Researcher: The target is a DUF6922 domain-containing protein from the Parcubacteria group: MLNNETNKLPSSLRPLVWGLKWSELNISDDKEDIILGVINGGTVEDWKWLRTTYGEDTVRRVLENRLPNEIYPESKNLAKIFFSVNSFRNARRSAN

The starting binder is a nanobody, numbered sequentially rather than by an antibody scheme: EVQLVESGGGLVQAGGSLRLSCVASGIILREHVIAWYRQPPGNERDWVATIILGITAYADSVKGRFTVSRDNAKNTLYLQMNSLEPEDTATYYCWDIRNRIWGQGTLVTVSS

The predicted pose of the binder on its target:
């Protein structure tokens, strides 16, 4: 259960969510942007932080709802192992 | 300044083995998510392998043949390539996801 607020966010996340206003960033409301930012540019500690903060299941579900081109190739298969991601959203399926 | 320098490429016969190195400066390698890519002649760069915390992921085409390892004292990442085939011929790069920095690459040529 997330009972933490913006003040608990590690400062290492700041460059990963640069398009958002840091002072208004909310760990719960902005979780999808935070997860994508970390997956695509985070350090080892940032990846560990995702797992402890949101839990593997939550991160998995967020990533599974993303198109493959939103996640760099170097992160895609690693996320499958680290967060048990099964597949990403297929653009062809989405068009249906 | 962050730099990645690949080395260890060369000419090798099919079925052979080769170990590539990626030496990092300006970062502590074990704190970063680092990937190996390769660019076959005339083609796009393809992802090969990624490492985080000692957890590794591999492209399907190299699973069971390639292994990533790291020497923290030397700030160096390795790619051990076994059972090489002609289709493994490429320039191999390491890539730091945080800084979006490529090395200059090292050429691997696998002859039949």
């Amino acid at each position: 259960m997330l009972n933490n607020e913006t003040n608990k966010l590690p400062s290492s996340l700041r460059p990963l969510v640069w398009g958002l206003k840091w002072s208004e960033l909310n760990i719960s409301d902005d979780k999808e942007d935070i997860i994508l930012g970390v997956i695509n540019g985070g350090t080892v500690e940032d990846w560990k932080w995702l797992r402890t903060t949101y839990g593997e299941d939550t991160v998995r579900r967020v990533l599974e709802n993303r198109l493959p081109n939103e996640i760099y190739p170097e992160s895609k298969n690693l996320a499958k192992i680290f967060f048990s991601v099964n597949s990403f959203r297929n653009a062809r399926r989405s068009a249906n | 300044e962050v730099q990645l320098v690949e080395s260890g490429g060369g000419l090798v016969q099919a079925g052979g083995s080769l170990r590539l190195s990626c030496v990092a400066s300006g970062i502590i390698l074990r704190e970063h998510v680092i990937a190996w890519y390769r660019q076959p002649p005339g083609n796009e760069r393809d992802w090969v392998a990624t490492i985080i915390l000692g957890i590794t992921a591999y492209a399907d085409s190299v699973k069971g043949r390639f292994t990533v390892s790291r020497d923290n004292a030397k700030n160096t990442l390795y790619l051990q390539m076994n059972s090489l085939e002609p289709e493994d011929t490429a320039t191999y790069y390491c890539w730091d996801i945080r800084n979006r920095i490529w090395g200059q690459g090292t050429l691997v040529t696998v002859s039949s």

What does the site look like?

Modeller: The target presents helical surfaces around Val44 and Trp47 and from Pro73 to Phe82, plus loop residues Gly41 to Thr43 and Tyr72. The nanobody's CDR2 covers the hydrophobic part, while its Tyr37, Thr50 and Trp95 hydrogen-bond to target Glu74. All structures and binding changes here are computed, not measured.

Researcher: Is Val33Phe/Ile52Met/Arg100Met bad news for binding?

Modeller: Yes, it is predicted to be worse, with no reliable placement on the target. Originally, binder Val33 and Ile52 both touch target Trp47, and binder Arg100 meets target Tyr72. Phenylalanine may crowd that shared space.

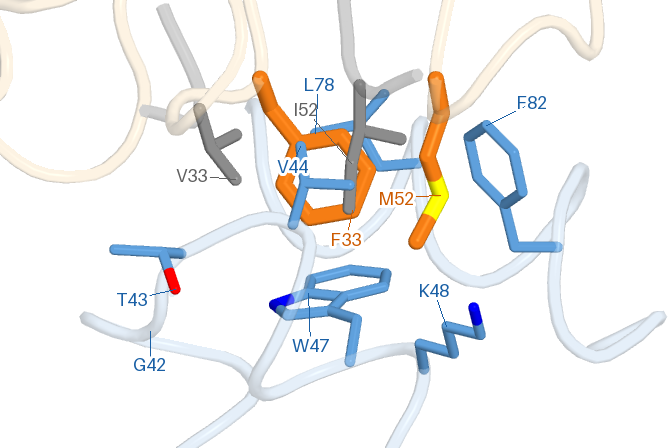
Val33Phe and Ile52Met near target Trp47 and Leu78, with old side chains gray, new ones orange and target residues blue. Dashes in these pictures mark polar contacts in a single prediction; the text follows the consensus of the predictions, so the two can differ.

Researcher: Is Glu31Asp/His32Tyr/Ile52Met a gain, a loss or neutral?

Modeller: A large predicted gain, and it becomes the baseline. In CDR1, Asp31 keeps the backbone hydrogen bond to target Val44, and Tyr32 rests against target Thr43, where histidine only grazed Val44. In CDR2, Met52 loses target Val44 but retains Trp47, Leu78 and Phe82. Tyrosine's broader ring may help, though the three mutations share the credit.

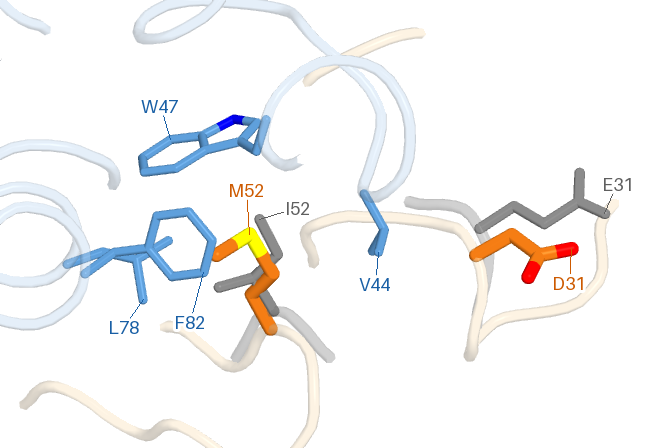
Ile52Met and Glu31Asp with target Val44, Trp47, Leu78 and Phe82.

Researcher: Does Arg30Ser/Gly54Asp/Ile97Tyr improve, impair or maintain binding?

Modeller: It likely impairs it greatly. Binder positions 30 and 54 hardly engage the target either way. In CDR3, Tyr97 trades target Gly41 for Ser75 and Leu78, while binder Tyr37 loses its bond to target Glu74. The bulky ring may displace the framework.

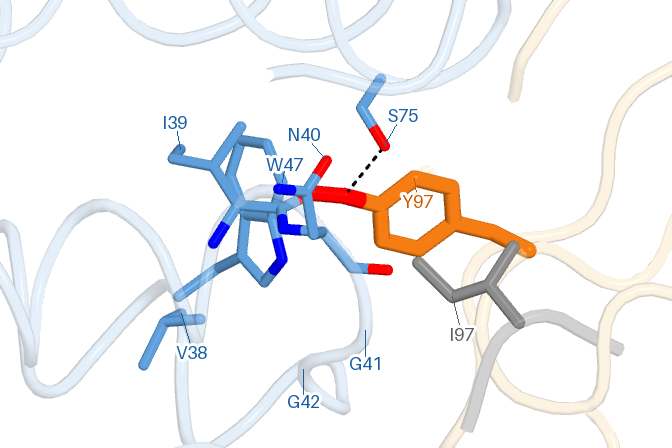
Ile97Tyr with target Asn40, Gly41, Trp47 and Ser75.

Researcher: Would Val33Trp/Trp95Arg hurt?

Modeller: Yes, badly, the model predicts, and it finds no convincing complex. Binder Val33 lies close to target Gly42, Trp47 and Leu78, probably leaving little room for tryptophan. Arginine could pair with target Glu74, but lacks the ring that binder Trp95 lays against it.

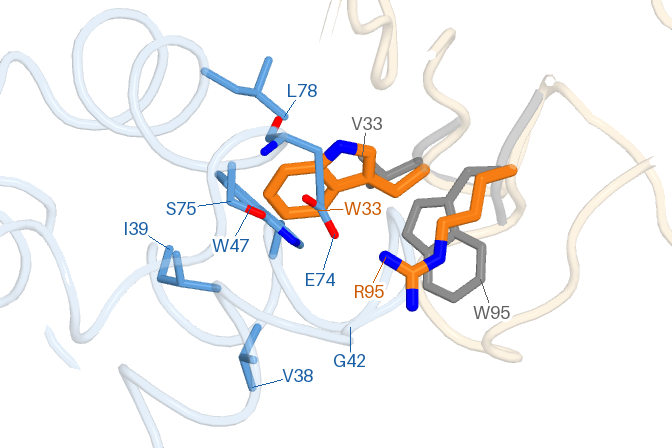
Val33Trp and Trp95Arg overlaid on the baseline pose, near target Trp47, Glu74 and Leu78.

Researcher: How would you label Ile55Arg/Trp95His?

Modeller: A large predicted loss, without a dependable pose. Binder Ile55 sits against target Leu78, Ile81 and Phe82, an oily patch ill suited to a charge. Histidine at binder position 95 may also be too short for target Glu74.

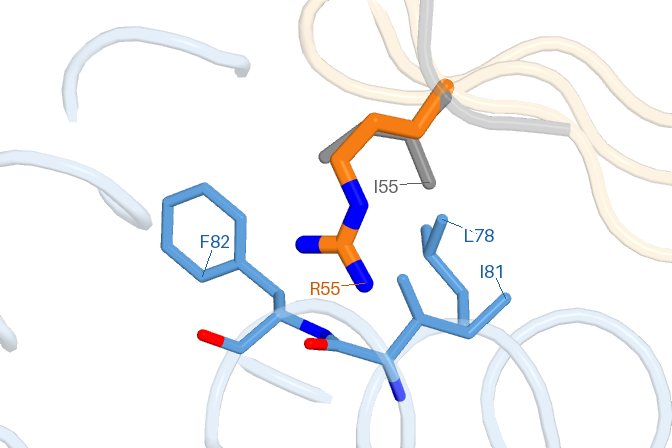
Ile55Arg overlaid on the baseline pose, beside target Leu78, Ile81 and Phe82.

Researcher: What is your estimate for Asp31Glu/Arg98Ile?

Modeller: Binding is likely much impaired. Binder Glu31 keeps the backbone bond. Ile98 in CDR3 still touches target Gly42 and Thr43 but loses arginine's bond to the Ser12 backbone, and binder Tyr32 leaves target Thr43. The CDR1 arrangement may be disturbed.

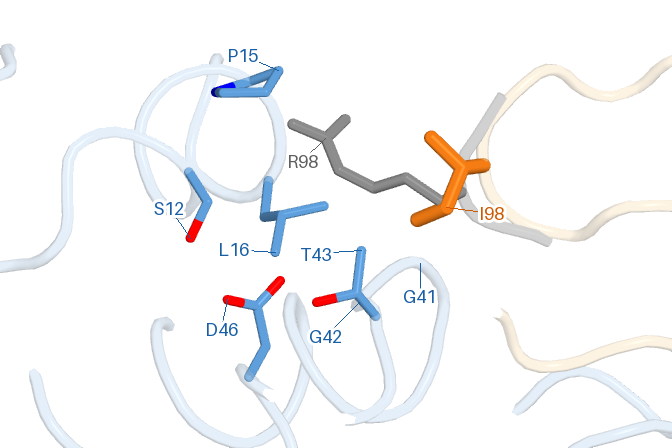
Arg98Ile with target Ser12, Gly42, Thr43 and Asp46.

Researcher: Is Thr50Met/Met52Leu bad news?

Modeller: Yes, very, by prediction. Binder Met50 reaches target Leu78 but lacks the hydroxyl that bonded to the Glu74 backbone. Binder Leu52 exchanges target Leu78 for Val44, and binder Ile55 slips off Leu78 and Ile81. Extra hydrophobic bulk seems a poor substitute for the original fit.

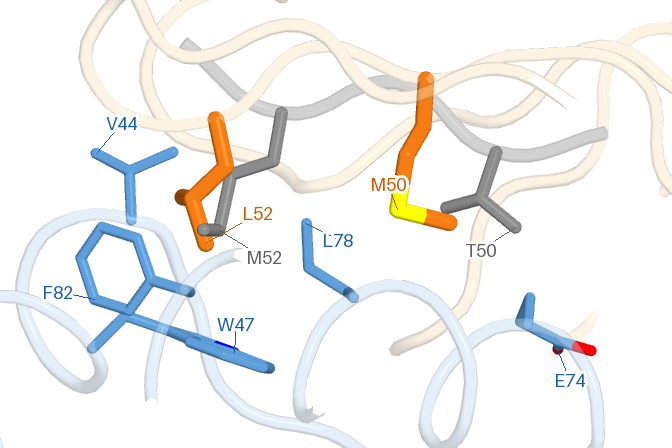
Met52Leu and Thr50Met with target Val44, Trp47, Glu74 and Leu78.

Researcher: Gain, loss or neutral for Ala35Asn/Tyr58Ala?

Modeller: A predicted loss. Binder Asn35 adds a hydrogen bond to target Glu74, which alanine only brushed, but binder Thr50 loses its own. Binder position 58 also gives up its backbone bond to target Asn77. The new donor apparently rearranges the network rather than reinforcing it.

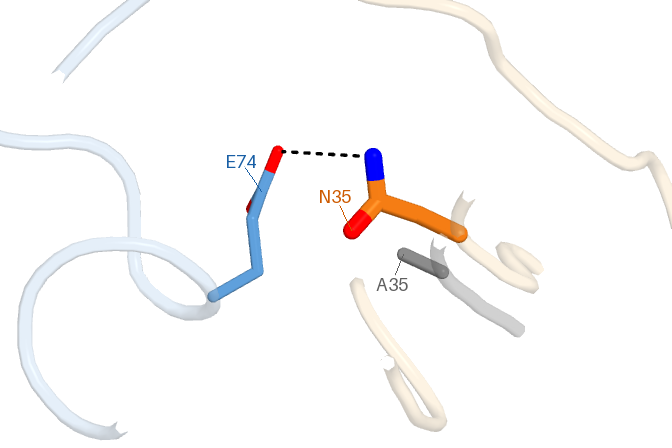
Ala35Asn beside target Glu74.

Researcher: Which way does Tyr32Thr/Ile55Val move binding?

Modeller: Likely far downward, with the docking left uncertain. Both binder side chains shrink, plausibly reducing coverage of target Thr43 and of the Leu78, Ile81 and Phe82 patch.

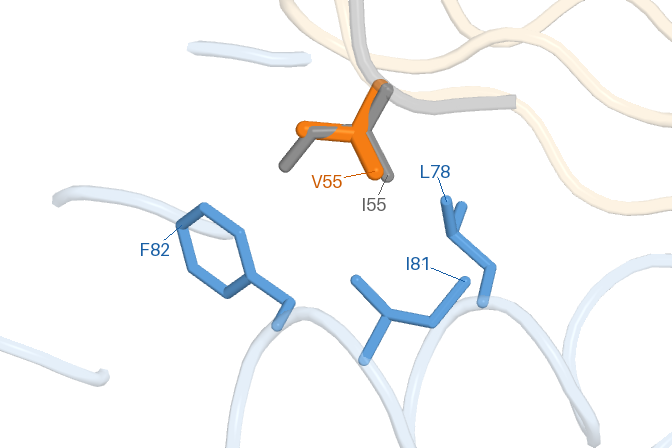
Ile55Val overlaid on the baseline pose, beside target Leu78, Ile81 and Phe82.

Researcher: Is Tyr32His/Met52Arg harmful?

Modeller: Yes, severely in the prediction, which yields no trustworthy complex. Binder position 32 regains the histidine that made little contact at the start. Arg52 would probably bury a charge where methionine meets target Trp47, Leu78 and Phe82.

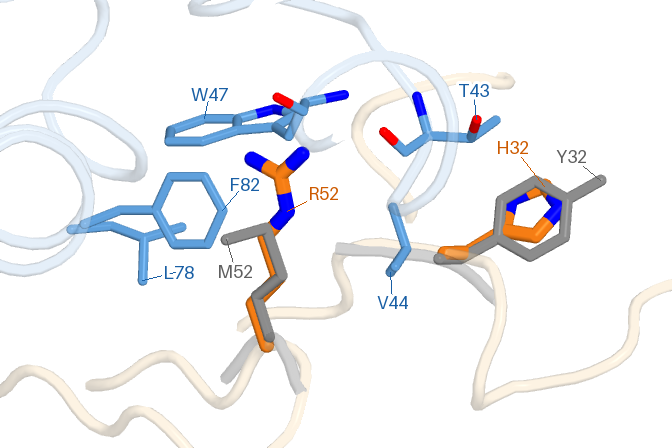
Met52Arg and Tyr32His overlaid on the baseline pose, near target Thr43, Trp47 and Phe82.

Researcher: How do you classify Asp31Leu/Ile97Asn?

Modeller: As a predicted loss. Binder Leu31 preserves the backbone bond. Where isoleucine leaned on target Gly41 and Glu74, Asn97 hydrogen-bonds to Glu74 and the Asn40 and Gly41 backbones. However, binder Tyr58 and Arg100 lose their bonds to target Asn77 and Asn40. The new polar contacts may not repay the cost of shedding water.

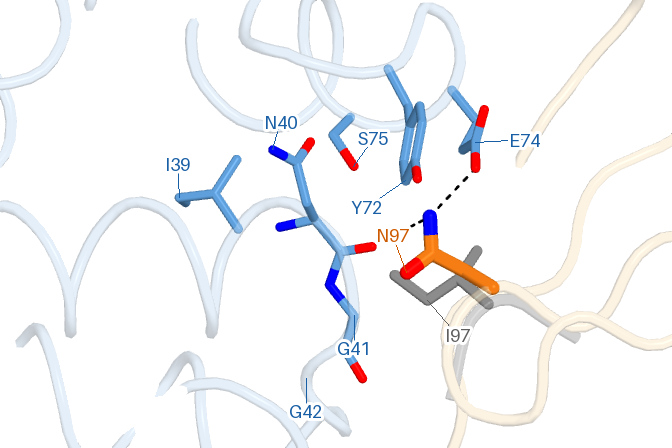
Ile97Asn with target Asn40, Gly41 and Glu74.

Researcher: What do you expect from Thr50Asn/Arg98Glu?

Modeller: Likely a severe impairment, and the binder's position is unresolved. Binder Asn50 may not reproduce threonine's bond to the target Glu74 backbone, while binder Glu98 would bring negative charge near target Asp46.

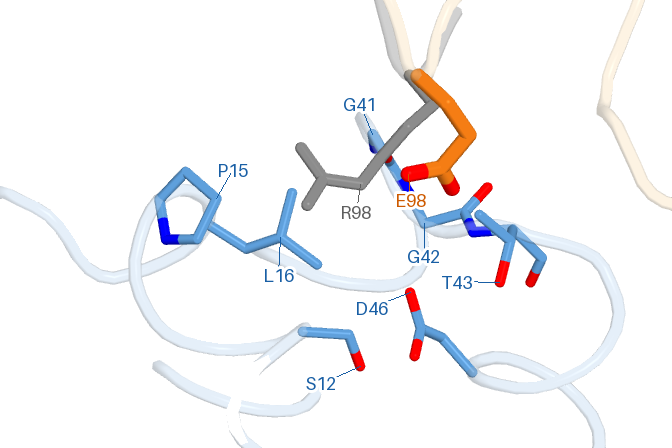
Arg98Glu overlaid on the baseline pose, near target Ser12, Thr43 and Asp46.

Researcher: Is Tyr32Gly/Tyr58Val bad for binding?

Modeller: Yes, it is predicted to be far worse, with no settled pose. Glycine removes the binder ring covering target Thr43 and may loosen CDR1. Binder Tyr58 bonds to target Asn77 through backbone, so valine's effect is harder to explain.

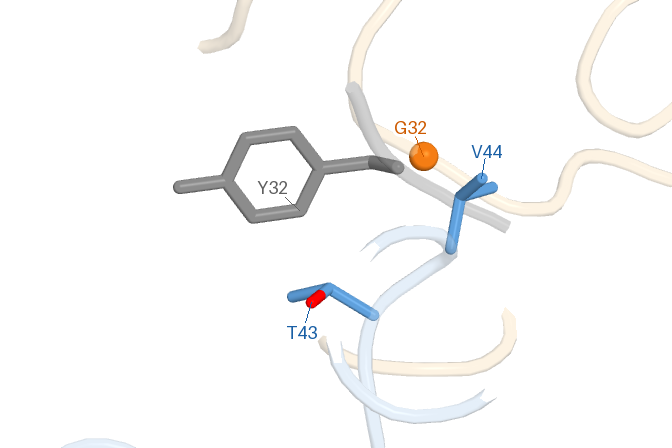
Tyr32Gly near target Thr43 and Val44.

Researcher: And the label for Asp31Glu/Ile97Ala?

Modeller: A large predicted loss. The backbone bond at binder position 31 survives, but Ala97 touches target Tyr72 instead of Gly41 and Glu74. Binder Thr50 and Tyr58 both lose hydrogen bonds, suggesting a shift across the interface.

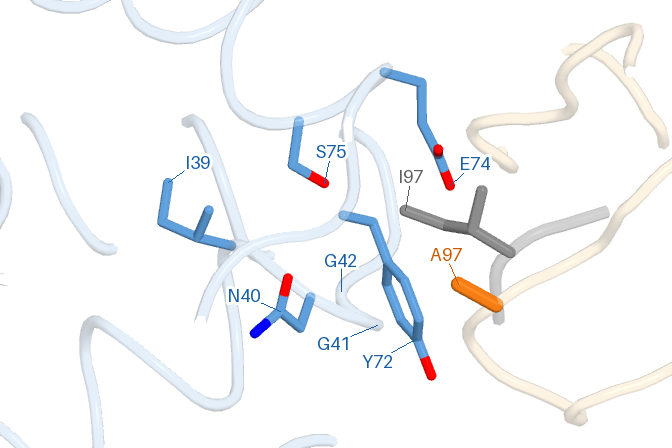
Ile97Ala with target Gly41, Tyr72 and Glu74.

Researcher: Does Gly54Asp/Arg98Ser help, hinder or change nothing?

Modeller: It likely improves binding, and becomes the baseline. Binder Asp54, like glycine, has no stable target contact. Ser98 merely skims target Gly41 to Thr43, giving up arginine's closer contact and its Ser12 bond, and binder Arg100 loses its bond to target Asn40. The contacts do not explain the gain.

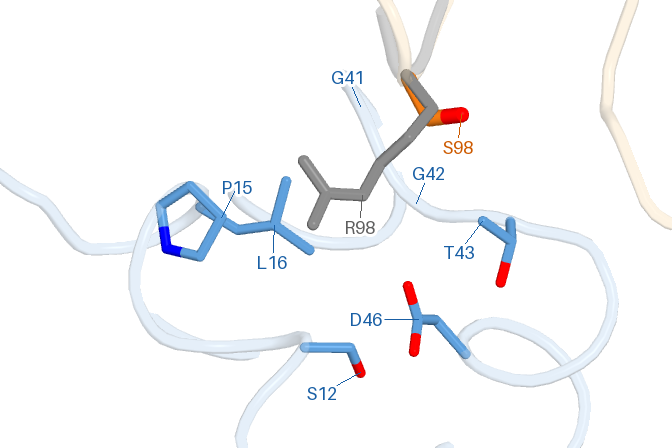
Arg98Ser with target Ser12, Gly41, Gly42 and Thr43.

Researcher: Would Val33Leu/Ser98Leu be bad news?

Modeller: Yes, a steep predicted decline, with no credible docking. Binder Val33 and Ser98 both lightly touch target Gly42 and Thr43, and two leucines may overfill that space.

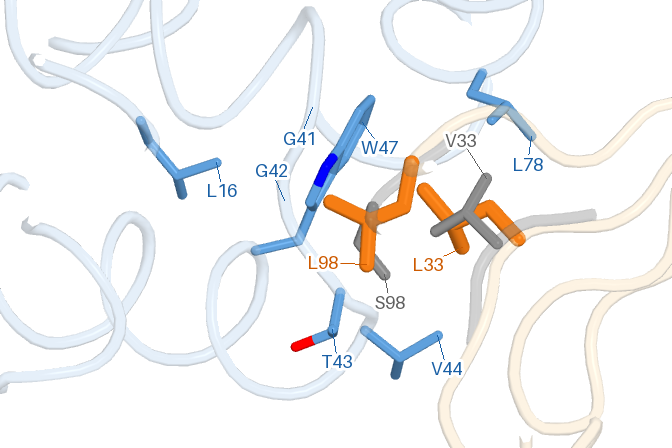
Val33Leu and Ser98Leu around target Gly42, Thr43 and Trp47.

Researcher: Where does Thr50Ile/Ile55Phe/Ser98Asp fall?

Modeller: It is a large predicted loss, and the pose is uncertain. Binder Ile50 lacks the hydroxyl for the target Glu74 backbone, Phe55 may be too bulky against target Ile81 and Phe82, and Asp98 could repel target Asp46.

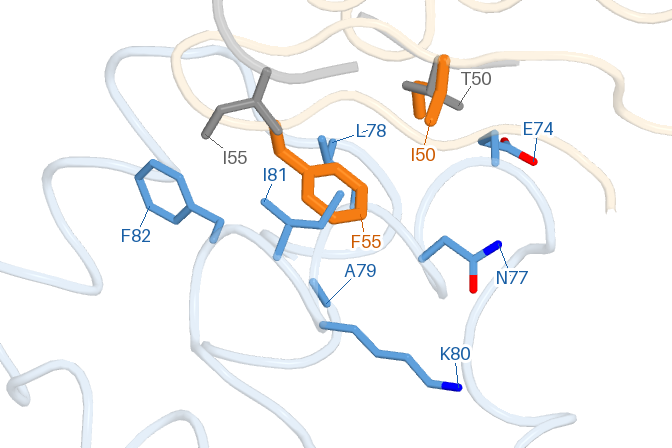
Ile55Phe and Thr50Ile overlaid on the baseline pose, near target Glu74, Leu78, Ile81 and Phe82.

Researcher: What is the estimate for Leu53Phe/Ile97Asp/Ser98Phe?

Modeller: It likely impairs binding greatly, leaving no reliable complex. Binder Asp97 would put an acid beside target Glu74. The phenylalanines may crowd target Val44 and Lys48, where binder Leu53 rests, and the target's Gly41 to Thr43 loop.

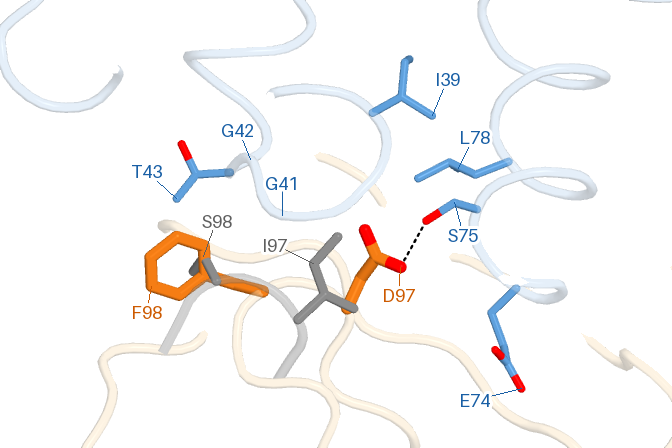
Ile97Asp and Ser98Phe with target Gly41, Thr43 and Glu74.

Researcher: Which design comes out best overall?

Modeller: The Glu31Asp/His32Tyr/Ile52Met/Gly54Asp/Arg98Ser mutant, with a confidently modelled interface and predicted binding far better than at the start: EVQLVESGGGLVQAGGSLRLSCVASGIILRDYVIAWYRQPPGNERDWVATIMLDITAYADSVKGRFTVSRDNAKNTLYLQMNSLEPEDTATYYCWDISNRIWGQGTLVTVSS

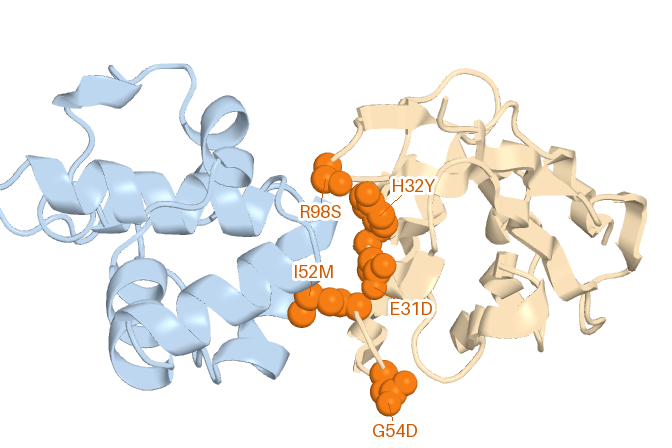
The final complex, with the target pale blue, the binder pale orange and the changed side chains as orange spheres.

Researcher: What does this target want from a binder?

Modeller: The predictions favor hydrophobic, non-aromatic side chains in CDR2: Met52 and Ile55 over the target's Trp47, Leu78, Ile81 and Phe82 patch, and Leu53 against its Val44 and Lys48. Around target Glu74, they favor hydrogen bonds from binder Tyr37, Thr50 and Trp95, with binder Trp47 and Ile97 alongside. At the edges, binder Tyr32 covers target Thr43, while binder Asp31 and Tyr58 make backbone bonds to target Val44 and Asn77.

They also favor small residues at binder positions 33 and 98. They disfavor charges in the hydrophobic patch, acids near target Glu74 or Asp46, and new hydrogen bonds that displace existing ones. Since every mutant combines mutations, these preferences for individual positions remain inferences.